Client: My target is Rpo11, a subunit of archaeal DNA-directed RNA polymerase: MRPMEFKLVEKKKDMLKLEIADPDDTLIYPLIHELLQDKNVVEARYVTGHPQLDKPVLEIEVKEGKPQAALKKAAKSLSNQFLEARQLIEKQLG

My starting nanobody, numbered sequentially along the chain, is: EVQLVESGGGLVKPGGSLRLSCAASGFTVSNYVLAWFRQAPGKEREFVSKITNSGDTAYADSVKGRFTISRDNAKNSLYLQMNSLRAEDTAVYYCARQGETPYGYQRIWGQGTLVTVSS

Co-folded model of the target and the binder:
Amino acid sequence: MRPMEFKLVEKKKDMLKLEIADPDDTLIYPLIHELLQDKNVVEARYVTGHPQLDKPVLEIEVKEGKPQAALKKAAKSLSNQFLEARQLIEKQLG
Amino acid sequence: EVQLVESGGGLVKPGGSLRLSCAASGFTVSNYVLAWFRQAPGKEREFVSKITNSGDTAYADSVKGRFTISRDNAKNSLYLQMNSLRAEDTAVYYCARQGETPYGYQRIWGQGTLVTVSS
């Protein structure tokens, strides 16, 4: 499996569009879900298009600050959630 | 089939109030981030408010303090209480849900309800 690659397609003051090569939906969909929980995120959507003609695009729009900061924050939140799940499993089953 | 049906729009004078409703079917509202957007004539659709799975809310600066989003899980419905209405609030208001679709992770929209704020 090739690692996902994020390529900048469009960047505005409050909005970022990233093309995703070799997308992994098992990572992208939870990431979008985390983005949508953020009060600062106005838009987070993922458009796949035609698999042979189009590369998927992730669009992030924020109320203030940089959209890439919101993306990094969401990724960190997911990492923390998995760490918490591991700790609970170890405590309860270990 | 996923559906969102807005109601409660109408004509109201400046300073007045309206409450918009969005009846959802085909999914459970508490499992999704829900939002209101609006589109005034000749303008792009703009974000108004959202409510997350956990019940956290966010608002566009132009409506903060005047509008309140809420959710009723028992009625599977989303609401927007609009107070101190202004002429610039005139728009078609849309209820939206984001989620997994065959074409990615995108919004599903209702048909909209018109709010006109005029003397």

How does it sit on the target?

Consultant: Every structure and binding change here is a computational prediction, not a measurement. The nanobody covers a target helix carrying Y29, I32, L36 and Q37, the following loop around K39, and a strand from V42 to V47. CDR1 touches target L36, CDR2 meets the helix end and loop, and CDR3 lies against the helix while pairing backbone to backbone with target Y46 and T48. In the framework, F47 rests on target V42 and D61 forms a salt bridge with target K63.

Client: In CDR2, K50 hydrogen bonds to the backbone of target L36, D38 and V41 and lies against K39. Does K50M undermine what the parent sequence already does well?

Consultant: Yes, predicted binding is worse, and no reliable pose emerges. Methionine has similar reach but no ammonium group to donate hydrogen bonds, so it probably leaves the carbonyls at the helix end without a partner. K50 stays.

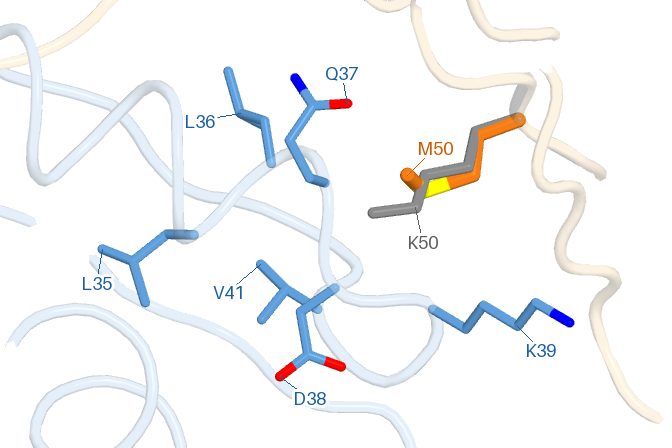
K50M overlaid on the parent's pose near target L36, D38, K39 and V41, with the old side chain gray, the new one orange and target residues blue. Throughout, dashed lines are the polar contacts of just the one model drawn; the description keeps to bonds found in a majority of the models.

Client: V33 in CDR1 touches target L36, and N53 in CDR2 hydrogen bonds to target Q37. Is V33I with N53I expected to enhance or reduce affinity?

Consultant: It is expected to reduce it, so neither is kept. The pose is uncertain. Crowding at 33 or the missing amide at 53 could be responsible, but this variant cannot separate them.

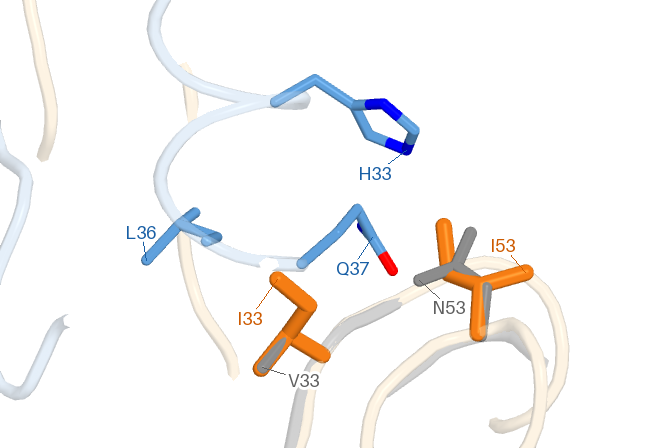
V33I and N53I overlaid on the parent's pose near target H33, L36 and Q37.

Client: T57 in CDR2 grazes target K39. R107 in CDR3 hydrogen bonds to the target's V42 backbone and forms a salt bridge with E43. Will T57Y with R107W bind worse?

Consultant: No, about equally in the prediction, and the parent sequence stands. Y57 still only grazes K39, while W107 trades arginine's contacts for a hydrogen bond to E43, which may offset their loss.

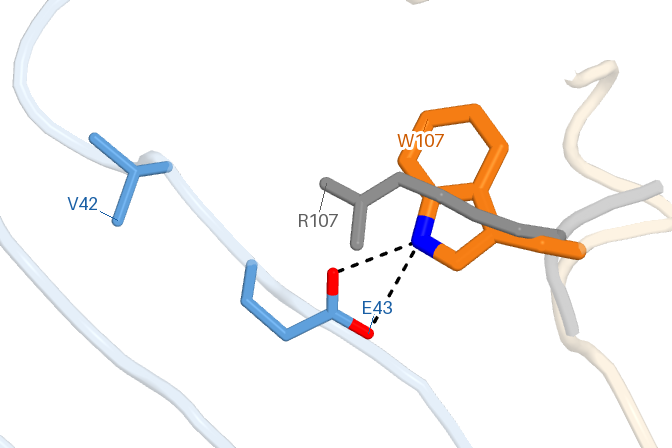
R107W beside target V42 and E43.

Client: Suppose I pair T57Y with T52Q, replacing a CDR2 threonine that rests against target Q37. What happens to binding?

Consultant: Predicted binding decreases, with no dependable pose, and both are dropped. Since T57Y is tolerated alongside R107W, suspicion falls on glutamine, perhaps too long and polar for position 52.

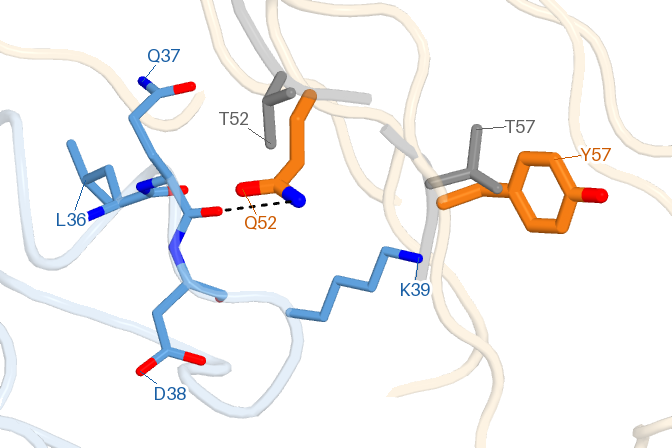
T52Q and T57Y near target L36 through K39.

Client: Y59 in CDR2 hydrogen bonds through its backbone to target K63, while T101 in CDR3 has no consistent contact. With Y59I and T101S, should we expect improvement?

Consultant: No, expect a decline, so the parent sequence remains. The variant cannot be placed reliably, and the contacts don't explain the loss, since neither original side chain has a clear role at the interface.

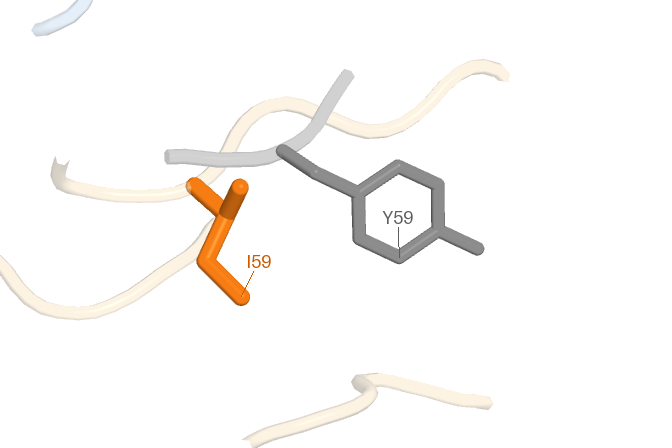
Y59I, with no target residue near enough to be drawn.

Client: In CDR3, Y105 lies against target Y29 and I32 and pairs with the Y46 backbone, while Q106 touches target V47. Does Y105I with Q106W undermine the parent sequence?

Consultant: Yes, it is predicted to, and the pair is set aside. There is no trustworthy pose. A bulky tryptophan might disturb the pairing with the target strand, though its effect isn't isolated.

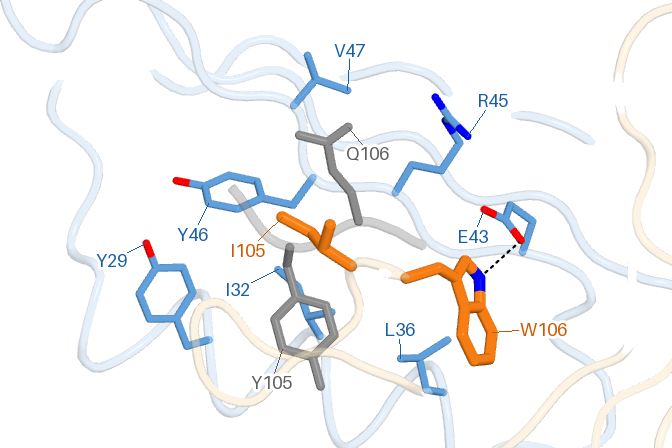
Y105I and Q106W near target Y29, I32, Y46 and V47.

Client: Now take Y105I with T52I, changing the threonine against target Q37. Is that expected to be affinity-enhancing or affinity-reducing?

Consultant: Expected to be strongly enhancing, and this becomes the parent sequence. I105 keeps tyrosine's contacts and adds target H33. I52 still meets target Q37, and binder V33 and N53 now press against it too. Closer nonpolar packing along the helix is a plausible reason, but this variant alone cannot divide the credit.

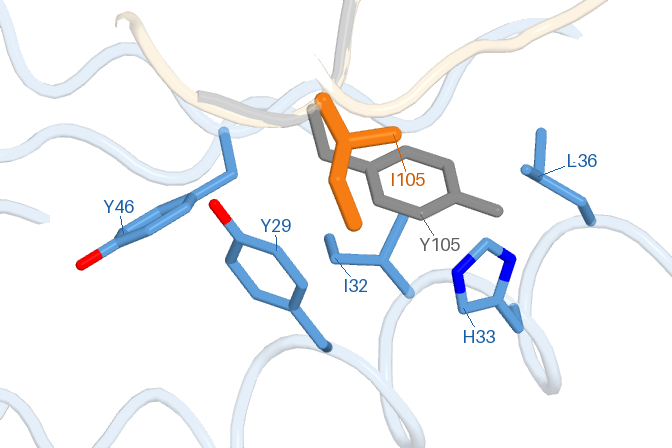
Y105I among target Y29, I32, H33, L36 and Y46.

Client: In CDR3, Y103 makes backbone hydrogen bonds with target T48 and touches G49. Binder G104 brushes target Y29, Y46 and T48. Is the variant with Y103L and G104M going to bind worse?

Consultant: Yes, far worse by prediction, with no settled pose, so neither carries forward. Glycine fits tight spaces and allows unusual backbone angles, so methionine at 104 may disrupt the hydrogen bonds on either side. Leucine could also contribute.

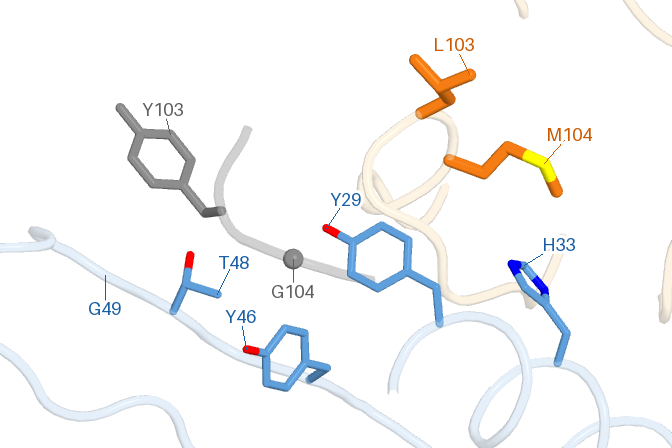
Y103L and G104M overlaid on the parent's pose near target Y29, Y46, T48 and G49.

Client: I'm planning A58G with I105F. A58 in CDR2 rests on target K39, and I105 on target Y29, I32 and H33. What happens to binding?

Consultant: Predicted binding falls sharply, so the parent sequence stays. G58 has no consistent contact, F105 trades target H33 for L36, and binder V33 leaves target Q37. Losing alanine's methyl group may loosen CDR2, but the two mutations aren't separated here.

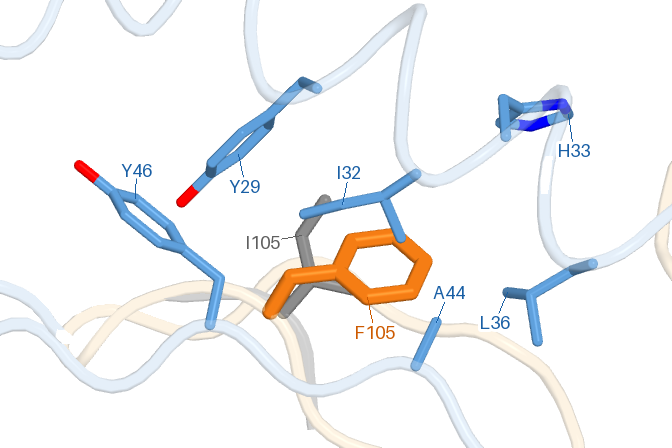
I105F among target Y29, I32, H33, L36 and Y46.

Client: If we introduce G104T alone, at the glycine brushing target Y29, Y46 and T48, should we expect improvement?

Consultant: No, expect a steep decline, with the pose unresolved. Here the loss belongs to position 104 alone, suggesting that the loop needs glycine's small size or backbone freedom. G104 stays.

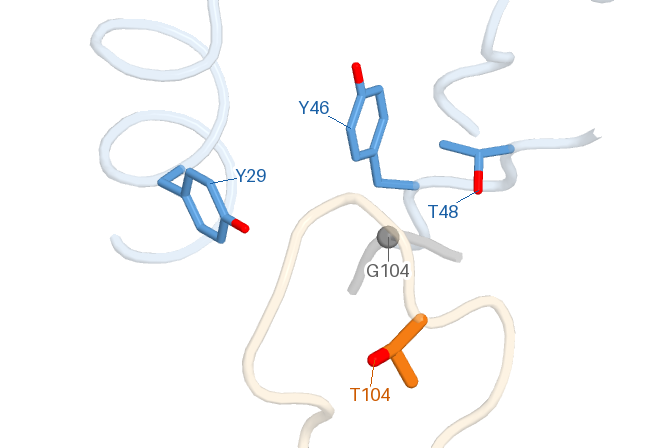
G104T near target Y29, Y46 and T48.

Client: Does Y103M, at the tyrosine beside target T48 and G49, undermine the parent sequence?

Consultant: No, it is predicted to keep pace, and it isn't adopted. M103 retains both hydrogen bonds to T48 and the contact with G49. Those bonds come from the binder's backbone, which probably makes the ring dispensable.

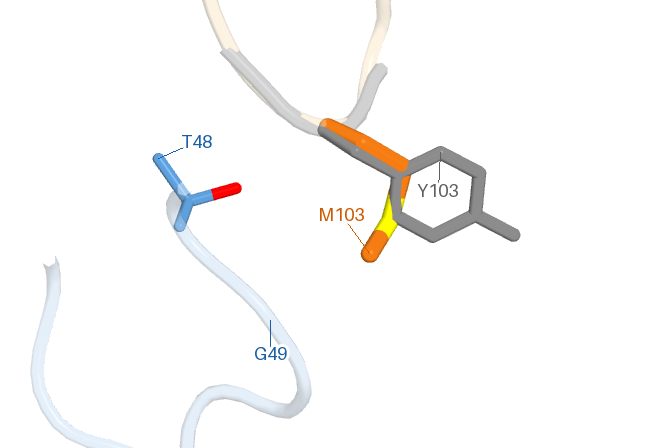
Y103M beside target T48 and G49.

Client: Binder I52 and N53 both press on target Q37, and N53 also hydrogen bonds to it through backbone and side chain. Is I52T with N53L expected to enhance or reduce affinity?

Consultant: Expected to reduce it greatly, so both are discarded. T52 still meets Q37, but L53 only skims it and the hydrogen bonds are gone. A looser hold on the helix end is the likely cause.

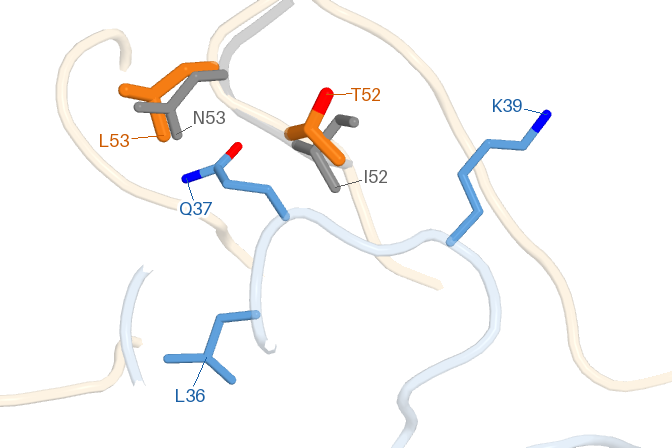
I52T and N53L near target L36, Q37 and K39.

Client: And N53L alone, replacing that same partner of target Q37? Will it bind worse?

Consultant: No, predicted binding is about equal, and N53 stays. L53 loses the side-chain hydrogen bond but keeps the backbone one and the packing, while binder E100 gains contact with target H33. That points to I52T in the previous loss: isoleucine seems to hold this loop in place, at least with leucine next to it.

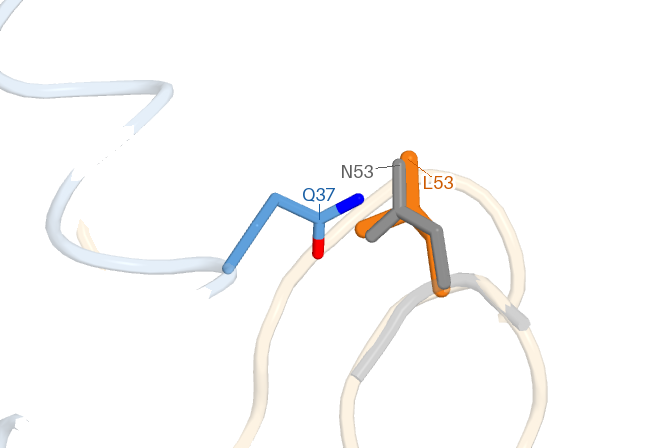
N53L beside target Q37.

Client: K50N changes the lysine bonded to the target backbone at L36, D38 and V41, and D56E changes a CDR2 residue lying on target K39. What happens with both?

Consultant: Computed binding drops steeply, no credible pose appears, and neither is kept. Asparagine is probably too short to reach those carbonyls, and like methionine it lacks the positive charge. D56E may share the blame.

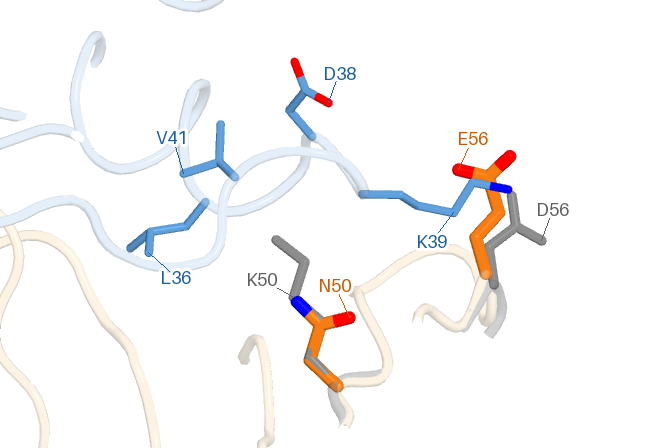
K50N and D56E overlaid on the parent's pose near target L36, D38, K39 and V41.

Client: Q98 in CDR3 lies against target L36. If we introduce Q98D, should we expect the binder to improve?

Consultant: Yes, improvement is expected, and D98 joins the parent sequence. It still touches L36. Binder E100 gains target H33, while binder V33 leaves target Q37 and R107 loses its salt bridge with target E43. The shorter, charged side chain may let CDR3 settle differently, but these contacts don't clearly explain the gain.

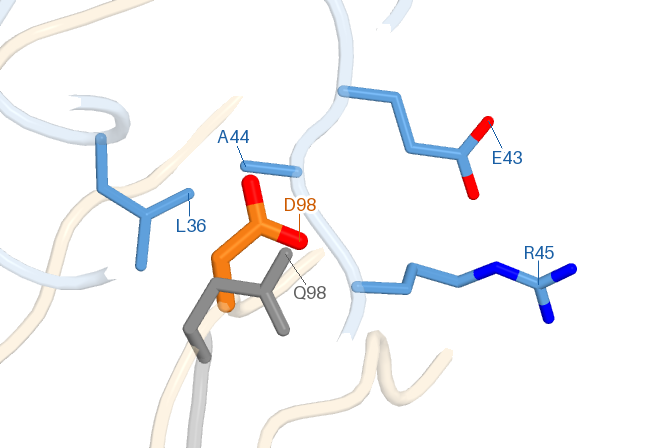
Q98D near target L36, E43, A44 and R45.

Client: Binder Y103 pairs with target T48, and I105 sits on target Y29, I32 and H33. Does Y103D with I105F undermine what the parent sequence does well?

Consultant: No, it is predicted to build on it, and both carry forward. D103 keeps the backbone bonds to T48. F105 retains isoleucine's contacts and adds packing on target L36 and Y46, although binder E100 stops packing on target H33 and binder Q106 on target V47. The broader ring may fill the space between helix and strand, but neither mutation is isolated. Its earlier poor showing may therefore reflect A58G or the different residues at 98 and 103.

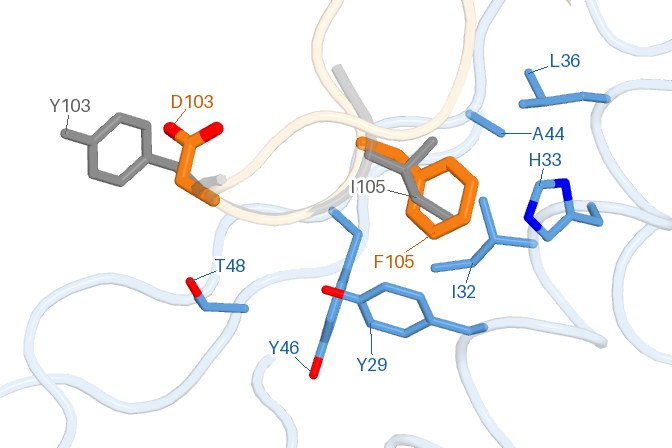
I105F and Y103D near target Y29, I32, H33, L36, Y46 and T48.

Client: Binder Y59 now only grazes target K63. Is Y59F expected to be affinity-enhancing or affinity-reducing?

Consultant: Expected to be neither, so Y59 remains. F59 grazes K63 in the same way, suggesting that the hydroxyl adds little.

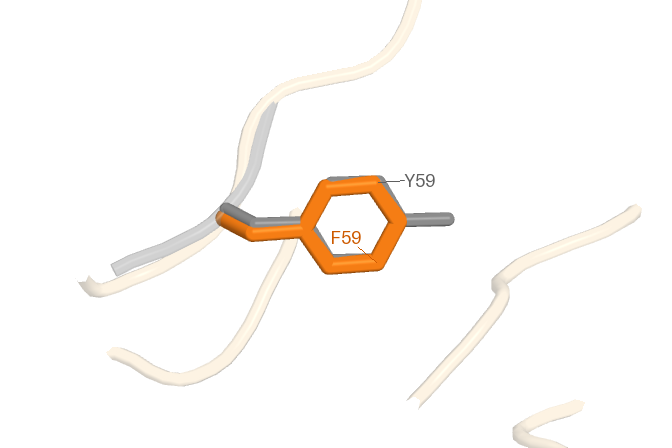
Y59F, with no target residue near enough to be drawn.

Client: Which design ranks highest overall?

Consultant: The one carrying T52I, Q98D, Y103D and Y105F relative to the start. It is predicted to bind far better than the starting nanobody, with a confidently modelled interface: EVQLVESGGGLVKPGGSLRLSCAASGFTVSNYVLAWFRQAPGKEREFVSKIINSGDTAYADSVKGRFTISRDNAKNSLYLQMNSLRAEDTAVYYCARDGETPDGFQRIWGQGTLVTVSS

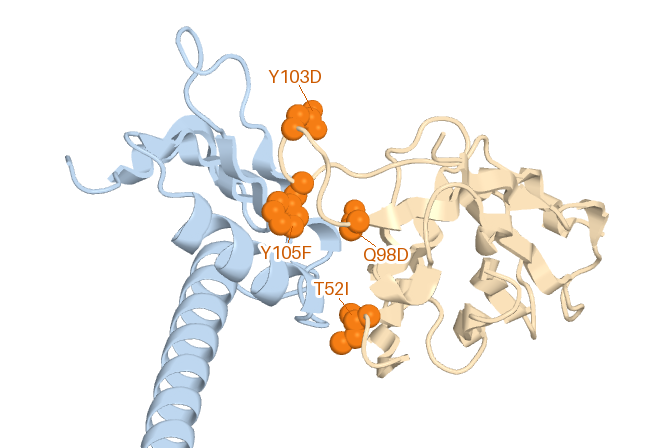
The whole final complex, with the target pale blue, the binder pale orange and side chains that differ from the start as orange spheres.

Client: So what does this target want from a binder?

Consultant: The predictions favor a hydrophobic side chain at binder position 105, isoleucine or, in the final setting, phenylalanine, against target Y29, I32 and H33. At the helix end, they favor isoleucine at 52 against target Q37, and lysine at 50 to bond with the target's backbone carbonyls. Aspartate is preferred to glutamine at 98. CDR3 should keep its backbone pairing with target Y46 and T48, with glycine at 104, while 103 accepts tyrosine, methionine or aspartate.

They argue against replacing binder K50 or G104, or putting a polar residue at 52. V33I, N53I, A58G, Y59I and Q106W also deserve caution, though each appears only in a losing pair, so its own cost is unknown.